Biochemist: The target is Tail tubular protein A from Elusimicrobiota, possibly just one domain of it: MNSKTTICNLALAYLGQAPISSLQQNNEPARWLQLFYEPVRDEVLRTHNWAFATAEKPLVCVQTPVATGGDYLYQYPADALFIRRVYVAGAENLAFTERFDPTLNQRVLCAAQPHAVACYTRRITDETQFDPAFVKCFALALAGDCALALTGDIELAAQLQQKYTLYLEEARRANMSERVTFVPQKDAFSEVR

The starting minibinder is: DAHRARQREELLPEYRRFVREVNAAFASGSARKSPESYRIFTELVGKTLKKFGKLFKKLFFED

In silico complex, binder last:
């Protein structure tokens, strides 16, 4: 079962370092891993359209247009890392922008149509939800970022970055095989007619 | 304080960019064209790592 500690120990194993018992330990490896853990997790989530992290749901409108031709303002989903696309059911994707609205005191999505739906990447913080390919990519990314800091070994750092890149491409290629069953939905002719 | 918060936000991306640049220079072989090129490269990397180590310690580890 995945935990912060097991993932960090996988990263340490890639570095040839002894395991830790927790990230709260007062030692150098735990401090560096604690510093990089969440930023690297979120970056690896952004690098690929991971099925386990994908959500698609109606946006909550928080403001209708003030003027003719103005935008609807939607609440930015609380669990979203980033929005991949916005659309109205049965229609084409909508152009959208993101901003912080100081009057509403929140992030908003701006789009010209009501009833928008977003497809977005969720920030997953529960390690038990991580897919195995993601765990390996994540551990390699952690190891690559920590390698220079913990070992000073330039060659090891470069090797780990290369391993991460190669494994990520393998994971993407595997996802493309799974997505072949969805190619009819991606056919430019099927839904626009 | 705003300056310090901005330094914290920027430090990790700057470090990660540095790591990528080191990895690219090493992978291309340009840093290893000669023993002197390699010595200069490793010396620069070492000096830069020390600077990052001090910044991380100041901004994240000791505060």
């Amino acid at each position: 079962m995945n935990s912060k500690t097991t993932i960090c120990n996988l990263a340490l194993a890639y570095l040839g370092q002894a395991p830790i018992s927790s990230l709260q330990q007062n030692n150098e490896p735990a401090r560096w891993l604690q510093l990089f853990y969440e930023p690297v997790r979120d970056e690896v989530l952004r690098t690929h359209n991971w099925a386990f992290a994908t959500a698609e749901k109606p946006l909550v409108c928080v403001q209708t247009p003030v003027a003719t031709g103005g935008d609807y303002l939607y609440q930015y989903p609380a669990d979203a890392l980033f929005i991949r696309r916005v659309y109205v059911a049965g229609a084409e994707n909508l152009a959208f922008t993101e901003r912080f609205d100081p009057t509403l005191n929140q992030r908003v999505l701006c789009a010209a149509q009501p009833h928008a739906v977003a497809c977005y990447t969720r920030r997953i913080t529960d390690e038990t939800q991580f897919d195995p390919a993601f765990v390996k990519c994540f551990a390699l990314a952690l190891a690559g970022d920590c390698a220079l800091a913990l070992t000073g070994d330039i060659e090891l750092a470069a090797q780990l970055q290369q391993k991460y890149t190669l494994y990520l491409e393998e994971a993407r290629r595997a996802n493309m095989s799974e997505r072949v069953t969805f190619v009819p939905q991606k056919d430019a002719f099927s839904e626009v007619r | 304080d705003a300056h310090r918060a901005r330094q914290r936000e920027e430090l990790l991306p700057e470090y990660r960019r540095f790591v990528r640049e080191v990895n690219a220079a090493f992978a291309s072989g340009s840093a290893r064209k000669s023993p002197e090129s390699y010595r200069i490269f490793t010396e620069l990397v070492g000096k830069t790592l020390k600077k990052f180590g001090k910044l991380f310690k100041k901004l994240f580890f000791e505060d």

Structural biologist: The structures and the changes in binding are all predictions, not measurements.

Biochemist: Does the binder mutation F26W damage binding?

Structural biologist: It doesn't; predicted binding improves. In the binder's first helix, W26 lies against the target's I154, E155 and A158, just as phenylalanine does. Its larger ring probably covers that patch more fully. This becomes the running best.

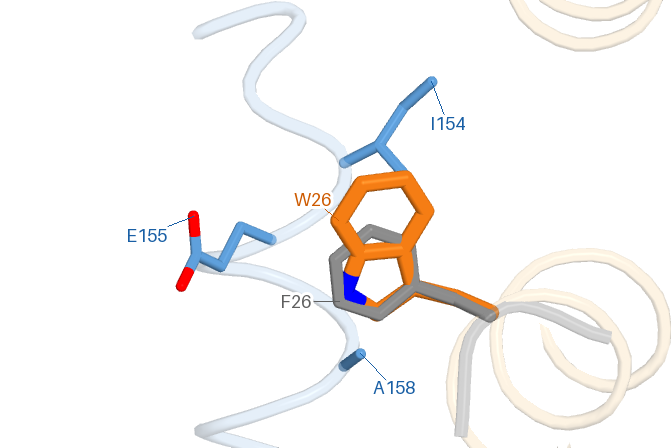
F26W beside the target's I154, E155 and A158, with the old side chain gray, the new one orange and target residues blue. Throughout, dashed lines are the polar contacts of just the one model drawn; only those that persist from model to model count as bonds in the text.

Biochemist: For V45L/F56P/F61Y, which way does binding move?

Structural biologist: Sharply downward in the prediction, with no reliable placement on the target. In the running best, second-helix V45 touches the target's I154, while F56 and the tail's F61 cover its W32 and L35. Proline could disrupt the helix, but the mutations aren't separated.

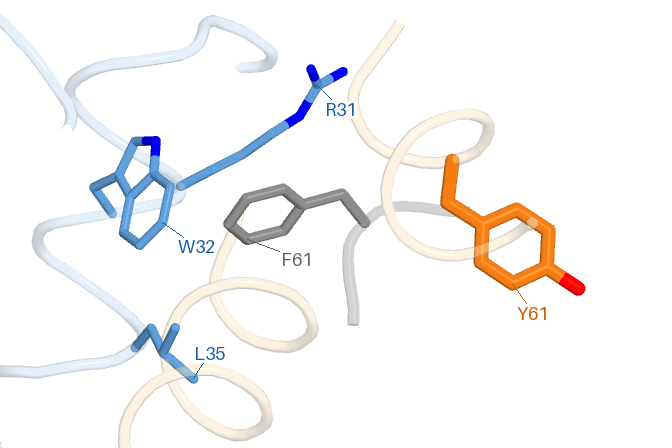
F61Y, overlaid on the earlier design's pose, near the target's R31, W32 and L35.

Biochemist: Does E10L/N23R/W26F favour binding or disfavour it?

Structural biologist: The prediction disfavours it. Position 10 has no lasting target contact either way. R23 trades asparagine's hydrogen bond to the target's A158 backbone for one to Q161 and a salt bridge with D145. Undoing the helpful tryptophan may outweigh those gains, though that is an inference.

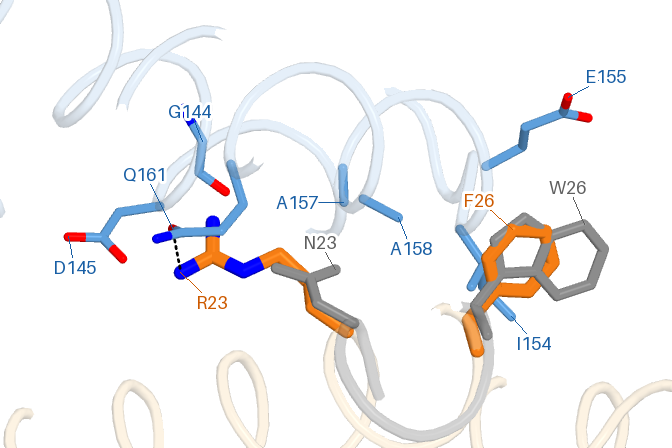
N23R and W26F with target residues including D145, I154, A158 and Q161.

Biochemist: Does L12K strengthen the binder's hold?

Structural biologist: No, predicted binding stays roughly where it was. This first-helix leucine rests on the target's L35, F36 and P39. Lysine gives up P39 but keeps the others and hydrogen-bonds to the L35 backbone, apparently an even trade. The running best keeps leucine.

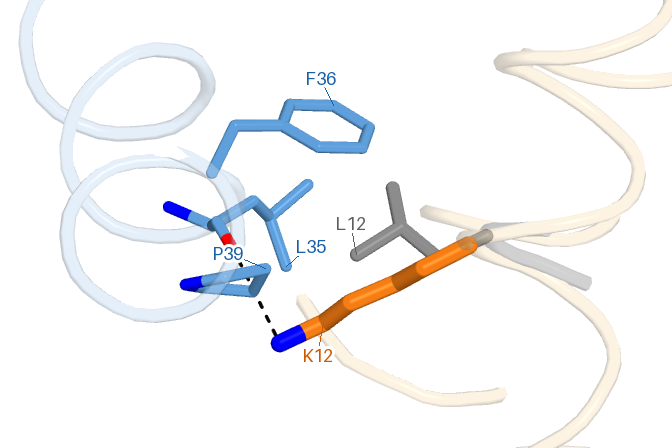
L12K beside the target's L35, F36 and P39.

Biochemist: Is V45Y damaging?

Structural biologist: It is; predicted binding suffers badly, and no convincing bound arrangement emerges. Valine fits against the target's I154, and there is probably too little room there for a long ring with a polar tip.

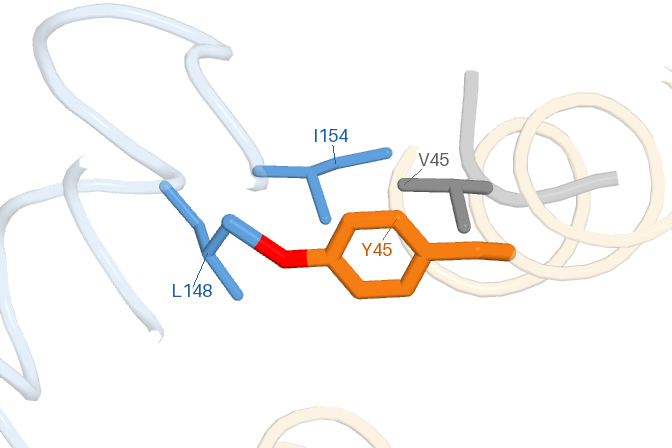
V45Y with the target's L148 and I154.

Biochemist: What direction does binding take with G53K?

Structural biologist: Upward: predicted binding improves. Glycine in the second helix makes no steady target contact. Lysine forms a salt bridge with the target's E28, leans on A149 and hydrogen-bonds to its backbone, although the binder's V19 loses contact with the target's L148. Lysine's reach and charge seem to suit this spot, and it also favours a helix more than glycine does. K53 joins the running best.

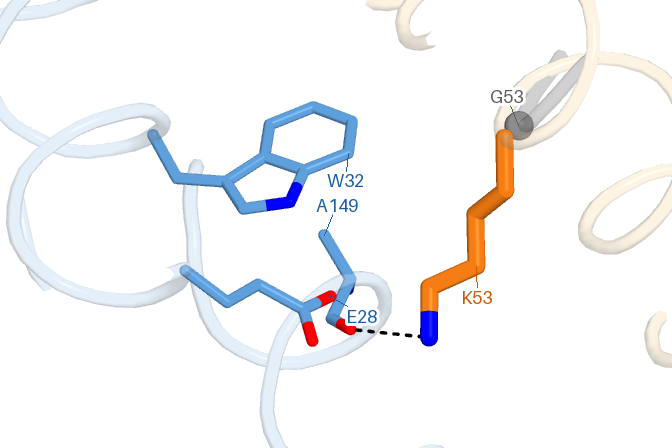
G53K with the target's E28, W32 and A149.

Biochemist: Is V22Y favourable or unfavourable?

Structural biologist: Strongly unfavourable, the prediction says. Tyrosine keeps this first-helix valine's contacts with the target's L148 and I154, adding A157 and a hydrogen bond to the I154 backbone. However, the binder's Y15 loses its hydrogen bond to the target's A149 backbone. The bulky ring may be shifting how the helix sits.

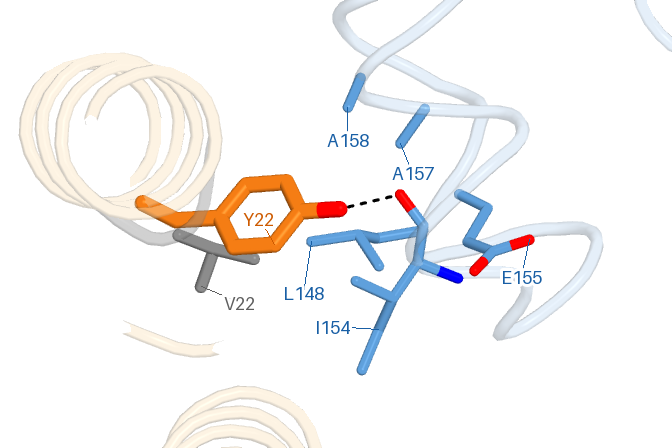
V22Y among the target's L148, I154, E155, A157 and A158.

Biochemist: Does R16K tighten the grip?

Structural biologist: No, computed binding is about level. Either side chain extends from the first helix across the target's F36 and forms salt bridges with E43 and D145, so the two seem interchangeable. Arginine stays.

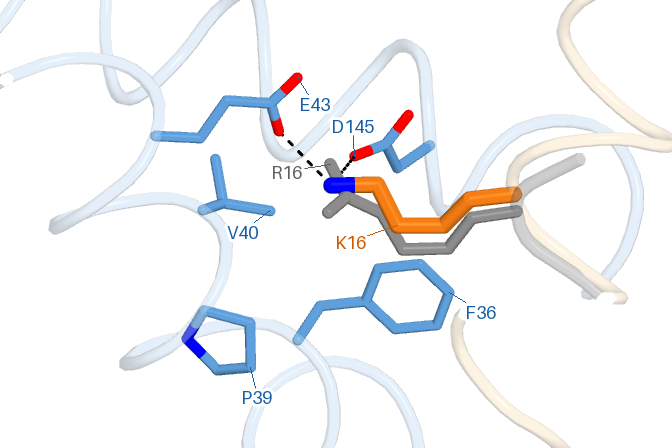
R16K near the target's F36, E43 and D145.

Biochemist: Does F56Y harm binding?

Structural biologist: It does; predicted binding suffers. Tyrosine still touches the target's W32 and L35 and adds a hydrogen bond to the R31 backbone. But the binder's F60 loses the target's L35, and F61 loses both W32 and L35. Accommodating the hydroxyl seems to cost the neighbouring rings their hydrophobic packing.

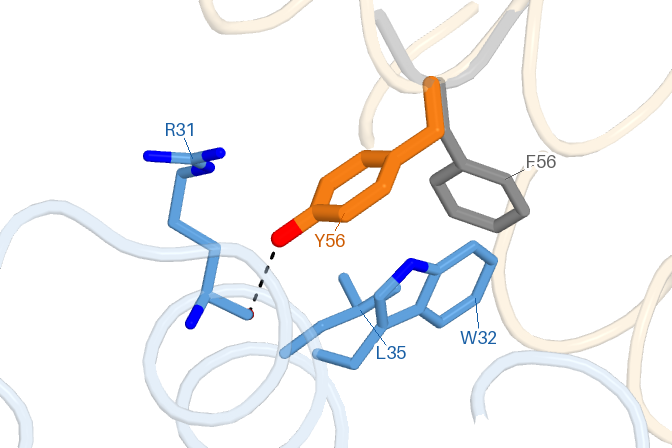
F56Y with the target's R31, W32 and L35.

Biochemist: For F18A, which way does binding go?

Structural biologist: Downward, as modelled. F18, in the first helix, only grazes the target's L148, and alanine makes no steady contact. The binder's K53 also loses its salt bridge with the target's E28. So little direct contact hardly explains the drop; the ring may help position the binder's helices.

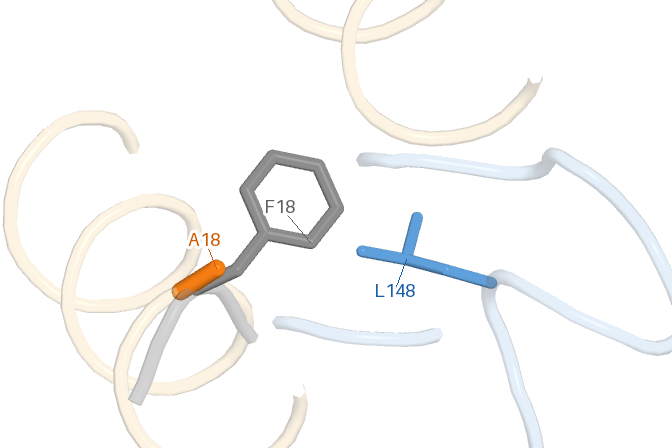
F18A beside the target's L148.

Biochemist: Does L12K/V19T/N23A help or hinder?

Structural biologist: It is predicted to help. K12 again hydrogen-bonds to the target's L35 backbone. V19 and N23 only brush the target in the running best, whereas T19 settles against its L148, and A23 against A158 and Q161. The binder's F18 also closes onto that L148, suggesting the first helix sits more snugly. L12K alone was neutral earlier, but no single mutation can take the credit. All three carry forward.

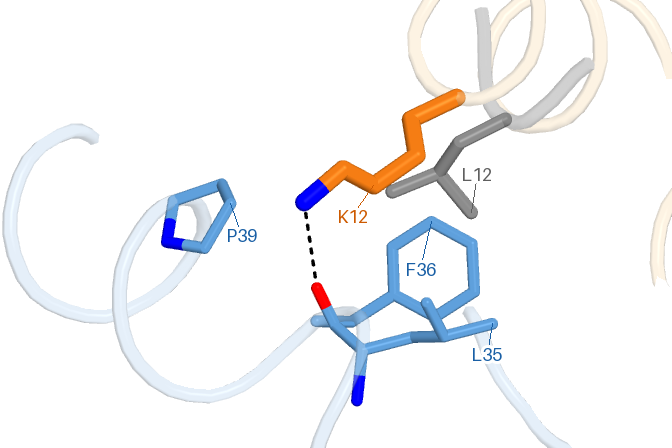
L12K with the target's L35, F36 and P39.

Biochemist: Does D1S strengthen binding?

Structural biologist: No, predicted binding hardly moves. Neither residue at the binder's N-terminus engages the target, so the running best is unchanged.

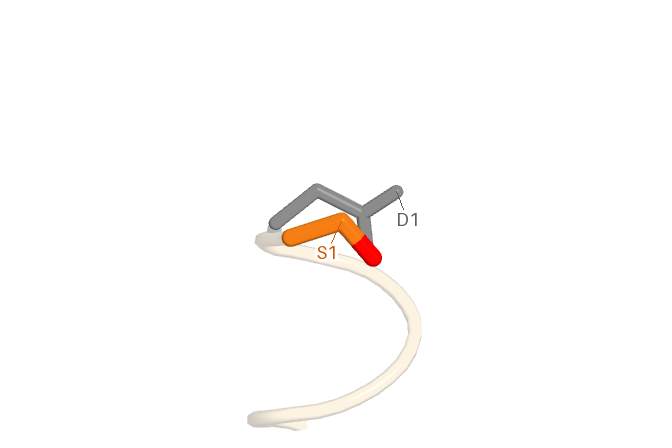
D1S, with no target residue near enough to draw.

Biochemist: Is L49A detrimental?

Structural biologist: It is; computed binding weakens. Leucine reaches from the second helix to the target's L148, and alanine falls short. The binder's T19 also loses that L148, and K53 stops leaning on the target's A149. V45 picks up contact with the target's L148, but apparently cannot replace the missing hydrophobic bulk.

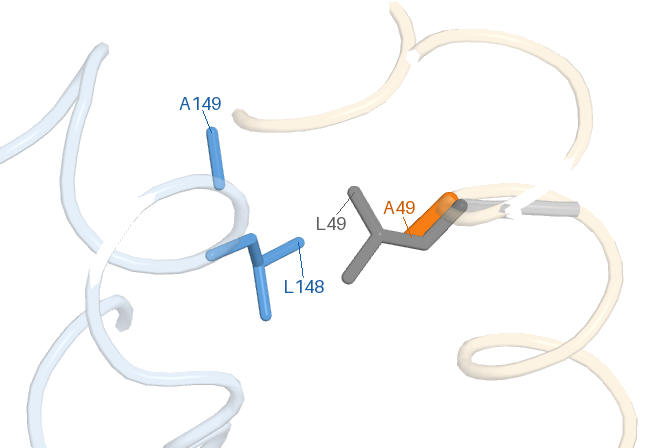
L49A near the target's L148 and A149.

Biochemist: In which direction does R16L/A23I/F56I move binding?

Structural biologist: In neither, according to the prediction. L16 still touches the target's F36 and D145 but forfeits the salt bridges. I23 adds the target's A157, while I56 keeps only W32. Elsewhere, the binder's K57 pairs with the target's E28, and W26 hydrogen-bonds to E155. Gains may be offsetting losses, and the running best stands.

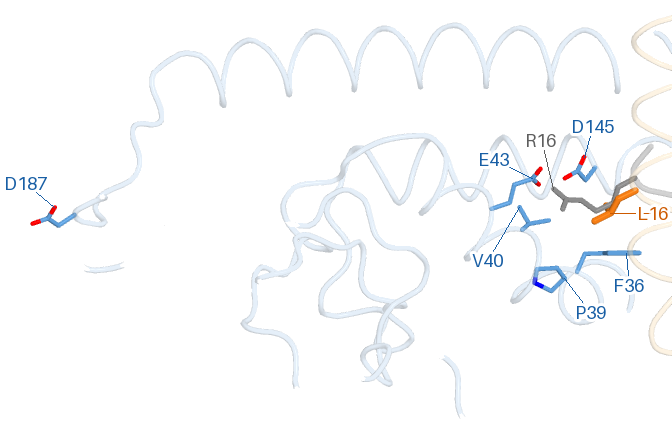
R16L near target residues including F36, E43 and D145.

Biochemist: Does Y15I/R16Y/F41L favour binding or disfavour it?

Structural biologist: The prediction strongly disfavours it and offers no trustworthy complex. In the running best, Y15 lies on the target's W32 and F36 and hydrogen-bonds to the A149 backbone, R16 pairs with its E43 and D145, and second-helix F41 covers its I154. All change together, so the blame can't be assigned.

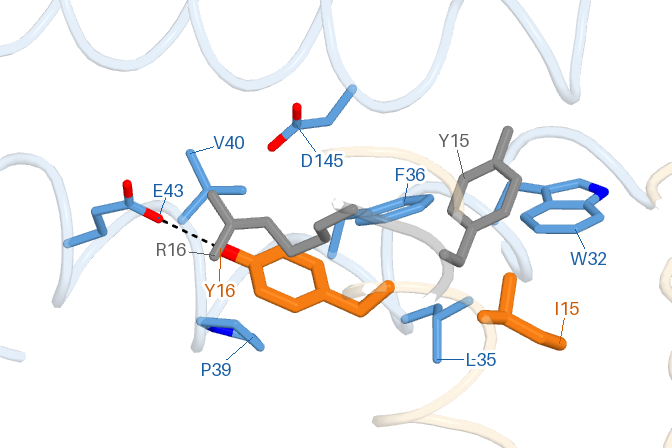
R16Y and Y15I with target residues including W32, F36, E43 and D145.

Biochemist: Does V45A/K53H/F60Y give a firmer hold?

Structural biologist: No, predicted binding gets much weaker. A45 scarcely reaches the target's I154. H53 touches its W32 and A149 but lacks lysine's salt bridge to E28 and backbone hydrogen bond. Y60 stays on the target's L35, as phenylalanine does. The losses at 45 and 53 are plausible causes, though neither is isolated.

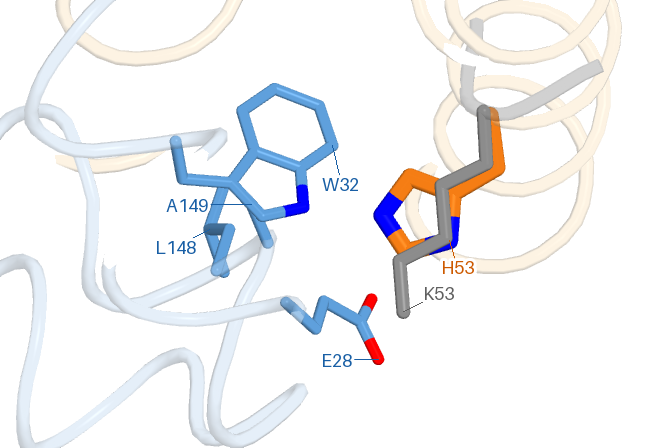
K53H with the target's E28, W32, L148 and A149.

Biochemist: Which design comes out best overall?

Structural biologist: The one carrying L12K/V19T/N23A/F26W/G53K, predicted to bind far better than the start, with a confidently modelled interface: DAHRARQREELKPEYRRFTREVAAAWASGSARKSPESYRIFTELVGKTLKKFKKLFKKLFFED

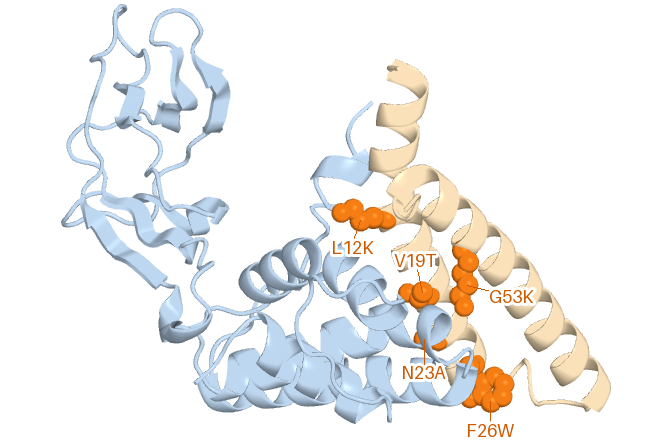
The final complex, with the target pale blue, the binder pale orange and side chains that differ from the start as orange spheres.

Biochemist: What does this target want from a binder?

Structural biologist: The predictions favour close hydrophobic packing on two patches. Around the target's L148, I154 and A158, they favour compact valines at binder positions 22 and 45, leucine at 49, and large rings at 18 and 26, with F41 alongside. T19 and A23 fit here too, though they appear only in combination. On the target's W32, L35 and F36, the best design places Y15, F56, F60 and F61, with K12 bonding to the L35 backbone.

Among charged residues, the clearest predicted gain is lysine at binder position 53, reaching the target's E28 and A149. Arginine or lysine at 16 suits the target's E43 and D145, although one combination loses those salt bridges without a net cost.

The predictions argue against tyrosine at binder positions 22, 45 or 56, and against trimming 18 or 49 to alanine. An extra hydrogen bond seems a poor bargain when it disturbs the neighbouring contacts.